# Fitting a helical minibinder to an apolar patch with polar edges

A binder for this site had to cover a patch of phenylalanine and leucine side chains while also satisfying a histidine, an arginine and the backbone of a nearby loop. Apolar surface mainly asks for a matching shape, whereas polar groups need partners at the proper distance and angle. The target was a protein, or possibly one domain of it, from uncultured bacterium extrachromosomal DNA RGI02237. All structures and outcomes here were predicted by a model and may not reflect real binding.

Target sequence: MDQFVSQLQAHFDDLLTNGREIAVQVRIFDDGSGMSFEEEYDGIELSEIIDNWMNENTVNHRYSLQTATENRLNFTQVRIPLYDERGRAMDAKRFVNQLRKYLRAEPYKLTTKDSTRGLGMGIIVIGEK

Starting binder, 73 residues: DNEEEEIRRILLKLIRGLERAFGGDGSYYERAKKAKSNEEIADIVFEFAMKVAHRMYPEDKEERLEFVKRLLQ

In silico complex, binder last:
């Protein structure tokens, strides 16, 4: 019982210090165009653009790009803020919605849709109408 | 005699008590009952605490974090 209390407190302290942990998957819709994360915007590959965004929007820059292919990026152990700018609890859905809006805005203007898988995974699909 | 099940009962009592104390509608307790692990229940408890803290200290992030810390000790 004492060990349970200690583990629970350590878990809450981790969340308070390091943010909530989620996974994020970014995919490119297969429409036959051959689009890939190697597409460049002002000389920067889309994969790097997304990785830079993850670096700038995670708590203490904590995340891991576990796998990357020409049409999939799998981020794990992604530490997100406790609250969004409106003071609502941040979750996987809100976090990937922020990335979706970033990719839809100037200068990228990418067609994006977001979804979730359970409570701990956010998904973005690029190029789906 | 299952230590995991005893922990589950403690966490469920905690979220139910918190919702009663802070005027929740029971939805967090219902989510917690359907959770598949004690880690998930703990995350639900943490989420409710964050919601209450935001309601009490809407403009003071440091007070919110201190409130959550004290509430969940």
């Amino acid at each position: 019982m004492d060990q349970f209390v200690s583990q629970l407190q350590a878990h809450f302290d981790d969340l308070l210090t390091n943010g909530r942990e989620i996974a994020v998957q970014v995919r490119i819709f297969d429409d036959g165009s051959g689009m890939s994360f190697e597409e460049e915007y002002d000389g920067i590959e889309l994969s790097e653009i997304i990785d830079n965004w993850m670096n700038e929007n995670t708590v203490n820059h904590r995340y891991s790009l576990q796998t990357a292919t020409e049409n999939r990026l799998n981020f794990t152990q992604v530490r997100i803020p406790l609250y969004d700018e409106r003071g609502r609890a941040m979750d996987a859905k809100r976090f990937v919605n922020q990335l979706r809006k970033y990719l839809r805005a100037e200068p990228y203007k990418l067609t994006t849709k977001d979804s979730t898988r359970g409570l701990g995974m956010g998904i973005i699909v690029i190029g789906e109408k | 005699d299952n230590e995991e099940e005893e922990i589950r009962r403690i966490l469920l009592k905690l979220i139910r008590g918190l919702e009663r104390a802070f005027g929740g509608d029971g939805s967090y307790y219902e989510r917690a009952k359907k959770a598949k692990s004690n880690e998930e229940i703990a995350d639900i408890v943490f989420e409710f605490a964050m919601k209450v803290a935001h309601r009490m200290y809407p403009e003071d992030k440091e007070e919110r974090l201190e409130f959550v810390k004290r509430l969940l000790q």

At the start, the binder's helix 1 lay against target Met1, Phe4 and Leu8. Helix 3 ran from target His11 and Phe12 past Arg20 to the loop around Tyr83, and helix 4 met target Phe12, Leu16 and Tyr83. Each trial mutated the best binder so far, called the template, and was judged against it.

## The middle of helix 3

With Asp43→Ser introduced, the predicted affinity for the target fell. Binder Asp43 had made a hydrogen bond to target His11, whereas the serine variant could not be placed reliably on the target. Serine can also form hydrogen bonds, but it may have been too short to reach the imidazole ring.

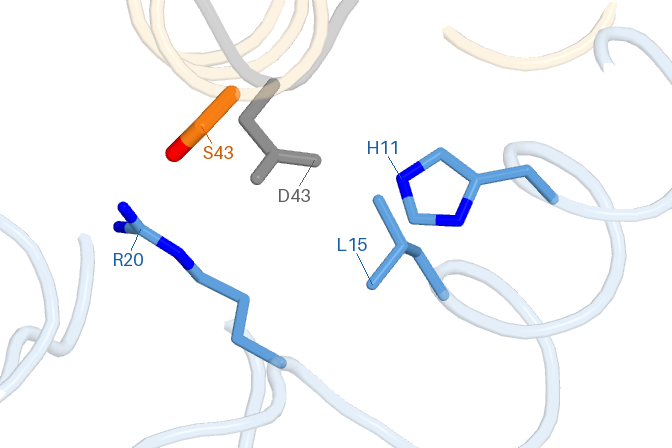
Asp43→Ser near target His11, Leu15 and Arg20, with the old side chain in gray, the new one in orange and target residues in blue. Each close-up shows one of several predicted models, with close polar atoms joined by dashes; a bond that most other predictions lack is treated as absent in the text.

Phe46→Val likely made the design a looser binder than the template. The ring of binder Phe46 had rested against target Phe12, Leu15, Leu16 and Leu82, bridging a helix and a loop. The variant's binding geometry was uncertain, but a small, branched valine probably left much of that surface uncovered.

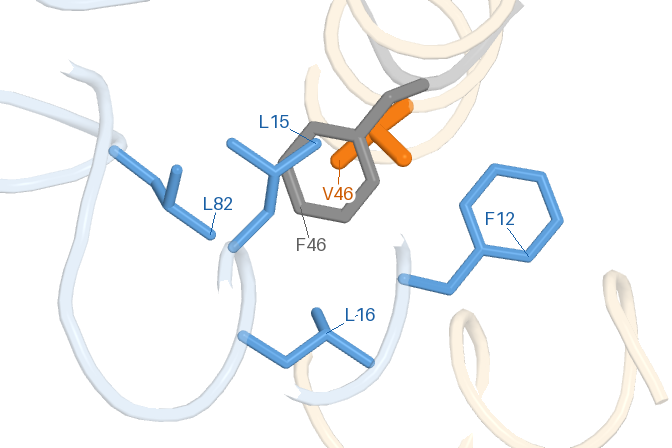
Phe46→Val among target Phe12, Leu15, Leu16 and Leu82.

The Phe46→Leu complex was predicted to hold together less tightly than the template's. Again no dependable arrangement emerged. Leucine is hydrophobic and longer than valine, so the two results suggested that the position needed the size or flat face of the ring. The starting design remained the template.

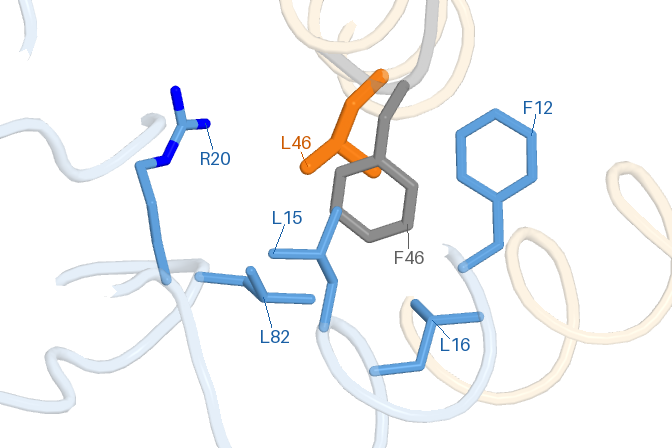
Phe46→Leu among target Phe12, Leu15, Leu16, Arg20 and Leu82.

## Helix 1 and the target's N-terminus

Ile7→Ala appeared beneficial to binding in the model, and the variant became the template. Alanine still lay against target Phe4, as isoleucine had, and farther away binder Met50 gained a contact with target Ala89. The smaller side chain may have let the whole binder settle a little differently.

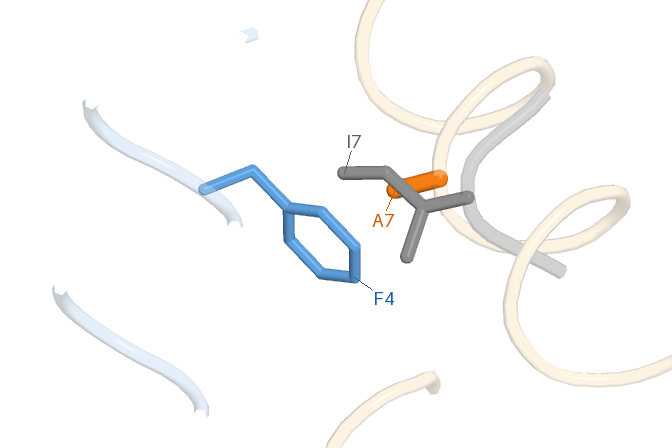
Ile7→Ala beside target Phe4.

With Leu11→Met and Gln73→Glu introduced together, the computed affinity dropped. Binder Leu11 had covered target Phe4 and Leu8, and binder Gln73 had made a backbone hydrogen bond to target Gln9. The variant had no trustworthy placement. Methionine is more flexible than leucine, and glutamate adds charge at the chain end, but their effects could not be separated. Neither was kept.

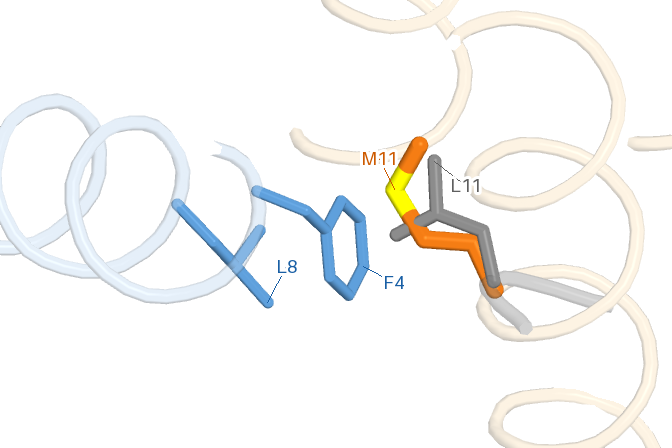
Leu11→Met beside target Phe4 and Leu8.

Ile10→Val was predicted to leave binding about as tight as before, and the template kept isoleucine. Valine still met target Phe4 but lost target Met1, and the backbone hydrogen bond from binder Gln73 to target Gln9 also disappeared. These contacts near the chain ends apparently contributed little.

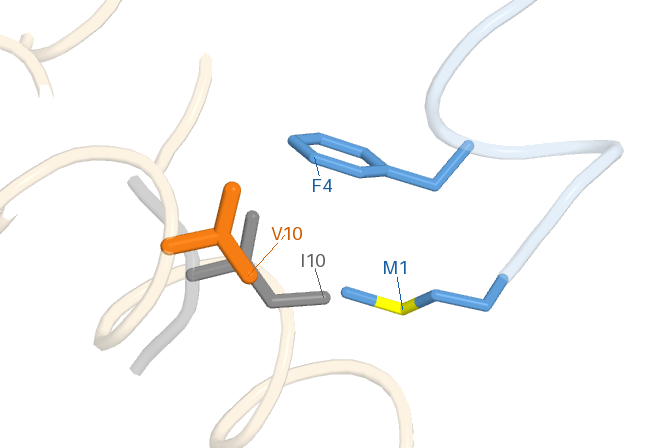
Ile10→Val beside target Met1 and Phe4.

## Helices 3 and 4 across the target's helix and loop

The Val68→Ile variant was predicted to bind far more tightly than the template, and replaced it. Both side chains leaned on target Leu16, so no new partner explained so large a gain. Isoleucine keeps valine's branching and adds a carbon, which may have filled the space beside that leucine more completely.

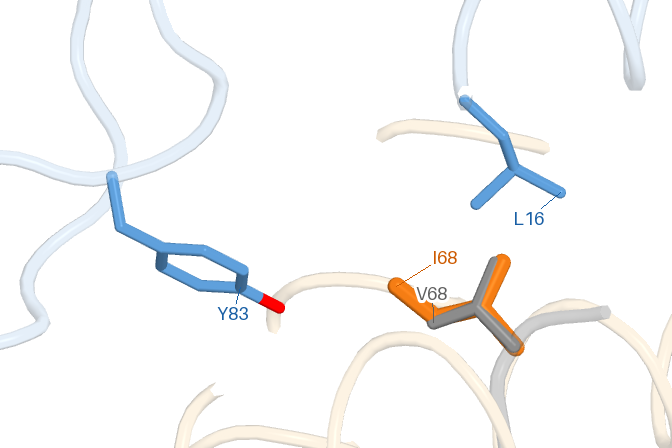
Val68→Ile near target Leu16 and Tyr83.

Ala53→Glu with His54→Gln appeared severely detrimental to modelled binding, and the pair was dropped. Binder Ala53 had only grazed target Tyr83, while binder His54 had lain against target Gly87 and hydrogen-bonded to its backbone. The variant found no convincing position on the target, and this trial alone could not assign the loss to either mutation.

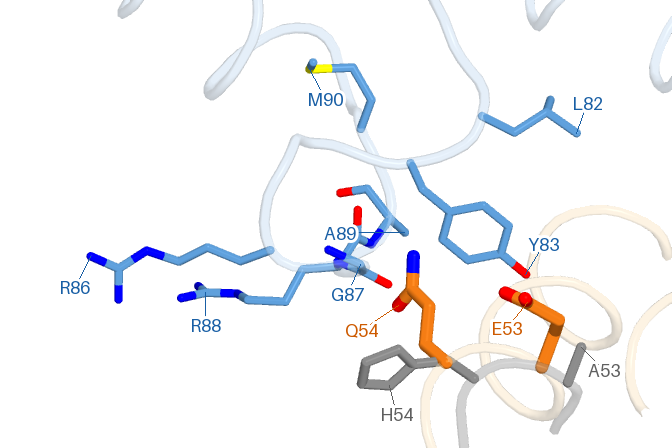
Ala53→Glu and His54→Gln, overlaid on the earlier design's pose, with target Leu82, Tyr83 and Arg86 through Met90.

With Asp43→Asn in place, the predicted affinity rose, and the mutation was carried forward. Asparagine preserved the hydrogen bond to target His11. It has nearly the shape of aspartate but is neutral, and so is generally cheaper to withdraw from water. Taken with the serine result, this suggested that reach mattered here and negative charge was dispensable.

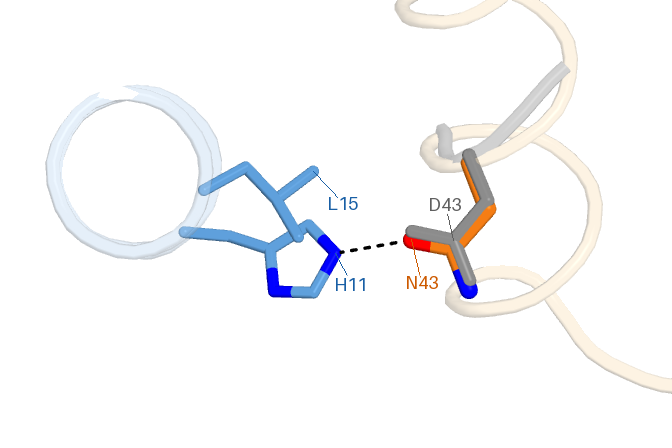
Asp43→Asn beside target His11 and Leu15.

Arg64→Ile with Gln73→Trp was predicted to make a much looser binder. Binder Arg64 had rested on target Tyr83, while binder Gln73 by now only brushed target Gln9. The new contacts could not be read reliably. Isoleucine may have lacked arginine's reach to the tyrosine ring, but the bulky terminal tryptophan could also have been responsible.

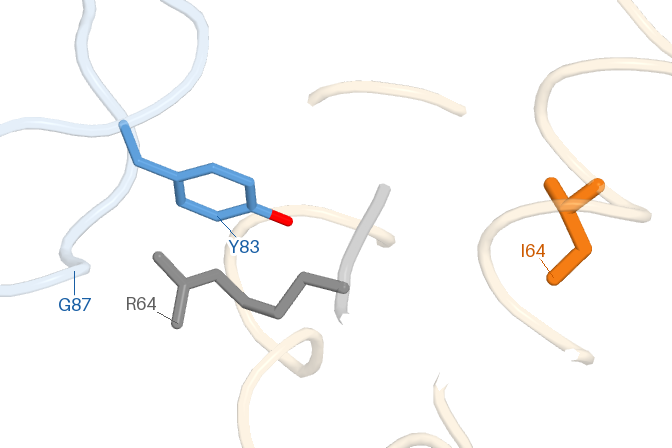
Arg64→Ile, overlaid on the earlier design's pose, near target Tyr83 and Gly87.

The complex carrying Ala53→Glu alone was computed to be far weaker than the template's. Alanine's light touch on target Tyr83 gave way to a poorly defined complex. Glutamate was therefore damaging without any change at binder position 54, although its size and its charge were both possible causes.

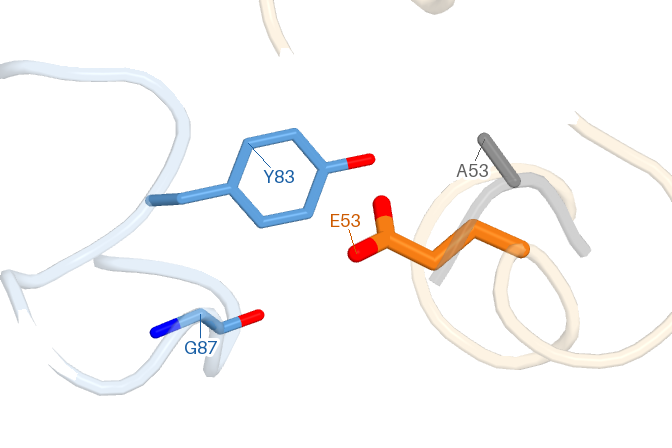
Ala53→Glu, overlaid on the earlier design's pose, near target Tyr83 and Gly87.

Ala53→Lys appeared strongly detrimental to predicted binding. The model could not settle where this variant sat either. Since opposite charges fared alike, the likelier difficulty was fitting a long or charged side chain beside target Tyr83. The template stayed as it was.

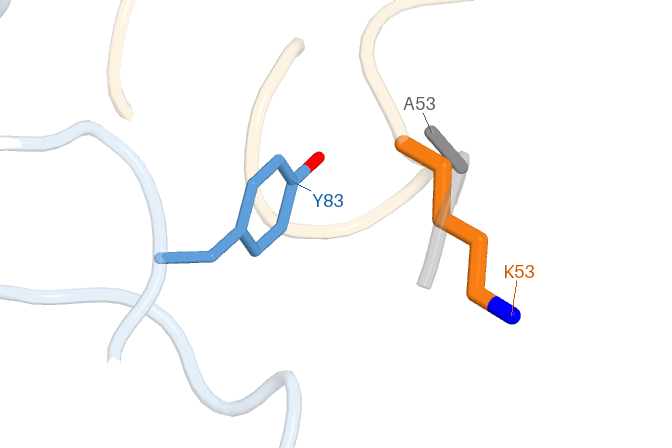
Ala53→Lys beside target Tyr83.

With Leu65→Tyr introduced, the expected affinity held roughly steady. Leucine had contacted target Leu16, and tyrosine kept that contact while reaching target Leu82 and Tyr83. The wider footprint brought no clear benefit, for reasons the contacts did not reveal, and leucine was retained.

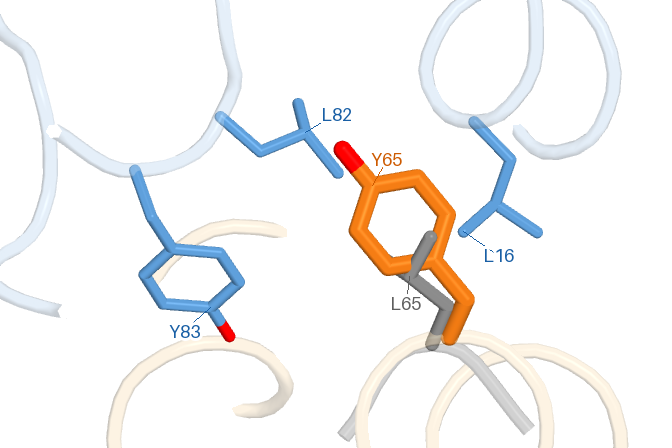
Leu65→Tyr among target Leu16, Leu82 and Tyr83.

Ala42→Gly likely loosened binding relative to the template. Alanine had made glancing contacts with target Leu8, His11 and Phe12. Glycine kept only the one with Phe12, and binder Glu39 also came away from target His11. Removing the methyl group may have both opened a small gap and made helix 3 more flexible.

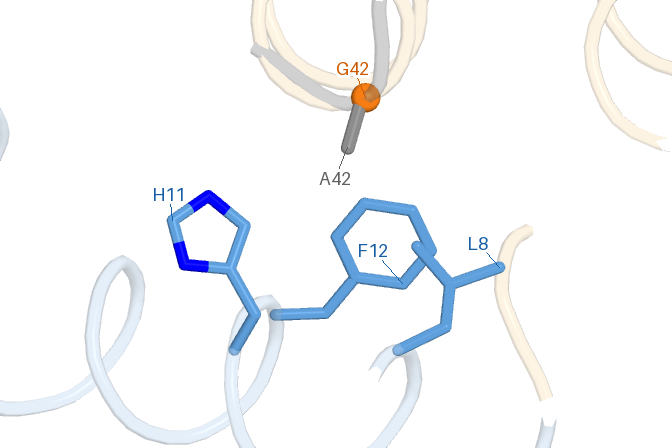
Ala42→Gly near target Leu8, His11 and Phe12.

The Ala53→Met variant was predicted to bind far less tightly than the template, which again stood. No reliable complex replaced the one in which alanine skimmed target Tyr83. Methionine is uncharged, so bulk became the simplest explanation for all three substitutions, whether it crowded the target or the binder's own helices.

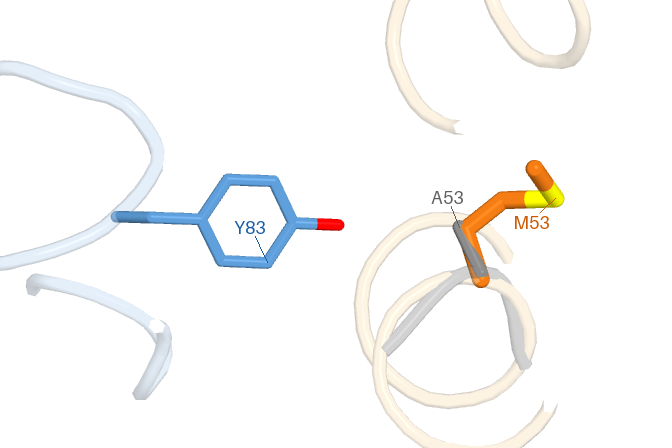
Ala53→Met, overlaid on the earlier design's pose, beside target Tyr83.

## The rim of the interface

Glu39→Ile with His54→Gln appeared beneficial to computed binding, and both entered the template. Binder Ile39 touched target His11 more lightly than glutamate had. Binder Gln54 gave up histidine's hold on target Gly87, instead lying against target Arg88 and hydrogen-bonding to the backbone of target Ala89, a role well suited to an amide.

The neighbouring contacts shifted too. Binder Glu47, Lys51 and Ile68 gained packing against target Arg20, Ala89 and Tyr83, respectively, while binder Met50 lost its packing against that tyrosine. The altered fit to the loop was a plausible source of the gain, but neither mutation was tested alone.

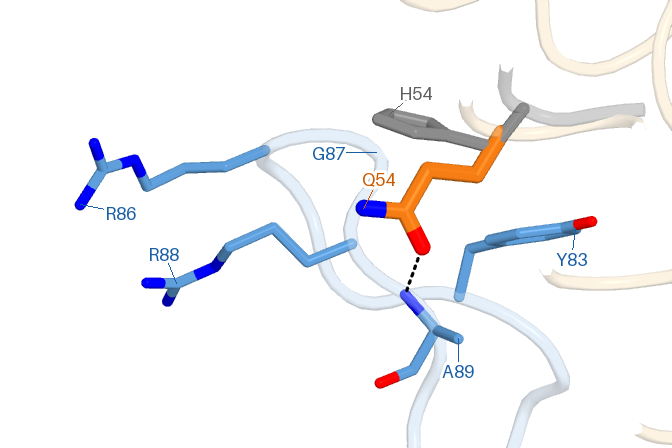
His54→Gln beside target Tyr83, Arg86, Gly87, Arg88 and Ala89.

With Ala7→Phe and Gln54→Arg introduced, the predicted affinity fell sharply. Binder Phe7 kept target Phe4 and added target Gln7. Binder Arg54 left target Arg88 and Ala89 for Tyr83 and Gly87, hydrogen-bonding to the glycine's backbone. Binder Met50, Leu65 and Ile68 picked up target Tyr83, Leu16 and Phe12, respectively. However, binder Glu6 lost target Met1, and binder Phe46 and Glu47 no longer packed against target Arg20. Either larger side chain might have pushed the binder into a poorer fit despite the added contacts.

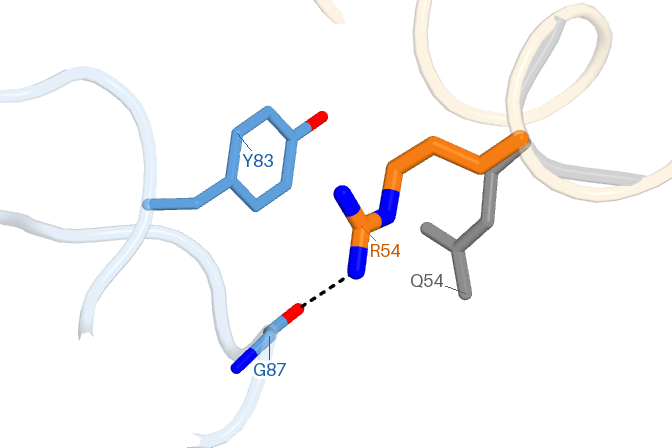
Gln54→Arg near target Tyr83 and Gly87, with the old binder overlaid on the new pose.

Ala53→Leu with Leu72→Ala was expected to give a far looser binder than the template. Binder Ala53 had been in faint contact with target Tyr83, while binder Leu72 had covered target Phe12 and made a backbone hydrogen bond to target Gln9. The variant could not be positioned with confidence. Added bulk at position 53 could have accounted for the loss, so the cost of shortening Leu72 remained unknown.

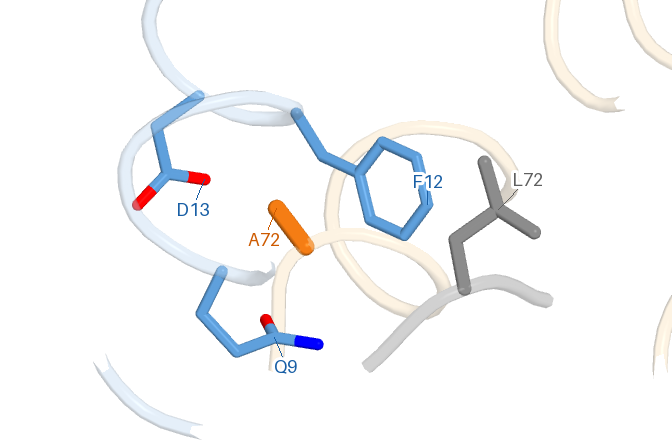
Leu72→Ala, overlaid on the earlier design's pose, near target Gln9, Phe12 and Asp13.

## The whole interface

The best design carried Ile7→Ala, Glu39→Ile, Asp43→Asn, His54→Gln and Val68→Ile. It was predicted to bind far better than the starting design, and its interface was modelled with confidence.

Final binder sequence: DNEEEEARRILLKLIRGLERAFGGDGSYYERAKKAKSNIEIANIVFEFAMKVAQRMYPEDKEERLEFIKRLLQ

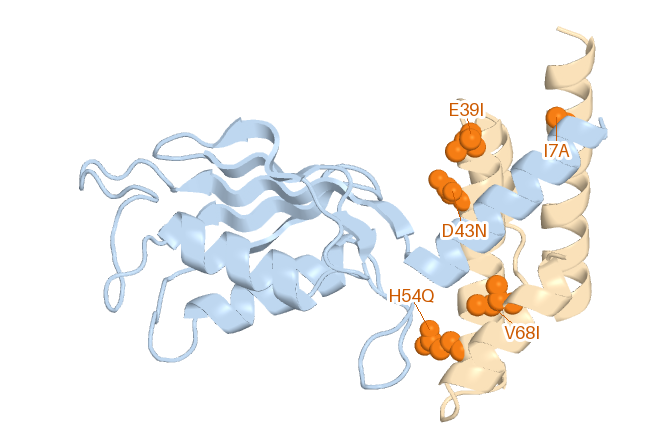
The final complex, with the target in pale blue, the binder in pale orange and the side chains that differ from the start as orange spheres.

For the apolar centre of this target, the predictions favored phenylalanine at binder position 46, spanning target Phe12, Leu15, Leu16 and Leu82, and isoleucine at 68 against target Leu16. Opposite target Phe4, they preferred a small alanine to isoleucine at binder position 7. Binder Leu11, Met50, Arg64 and Leu72 added further packing, and binder Glu47 formed a salt bridge with target Arg20, although none of these was tested individually.

At the polar edges, the predictions favored a neutral amide at binder position 43, long enough to hydrogen-bond to target His11. Glutamine at binder position 54, bonded to the backbone of the target's loop, was favored together with isoleucine at 39.

The binder changes they disfavored were smaller aliphatic residues at 46, serine at 43, glycine at 42 and, most strongly, every larger residue tried at 53. The alanines at 42 and 53 hardly touched the target, yet the predictions favored keeping both.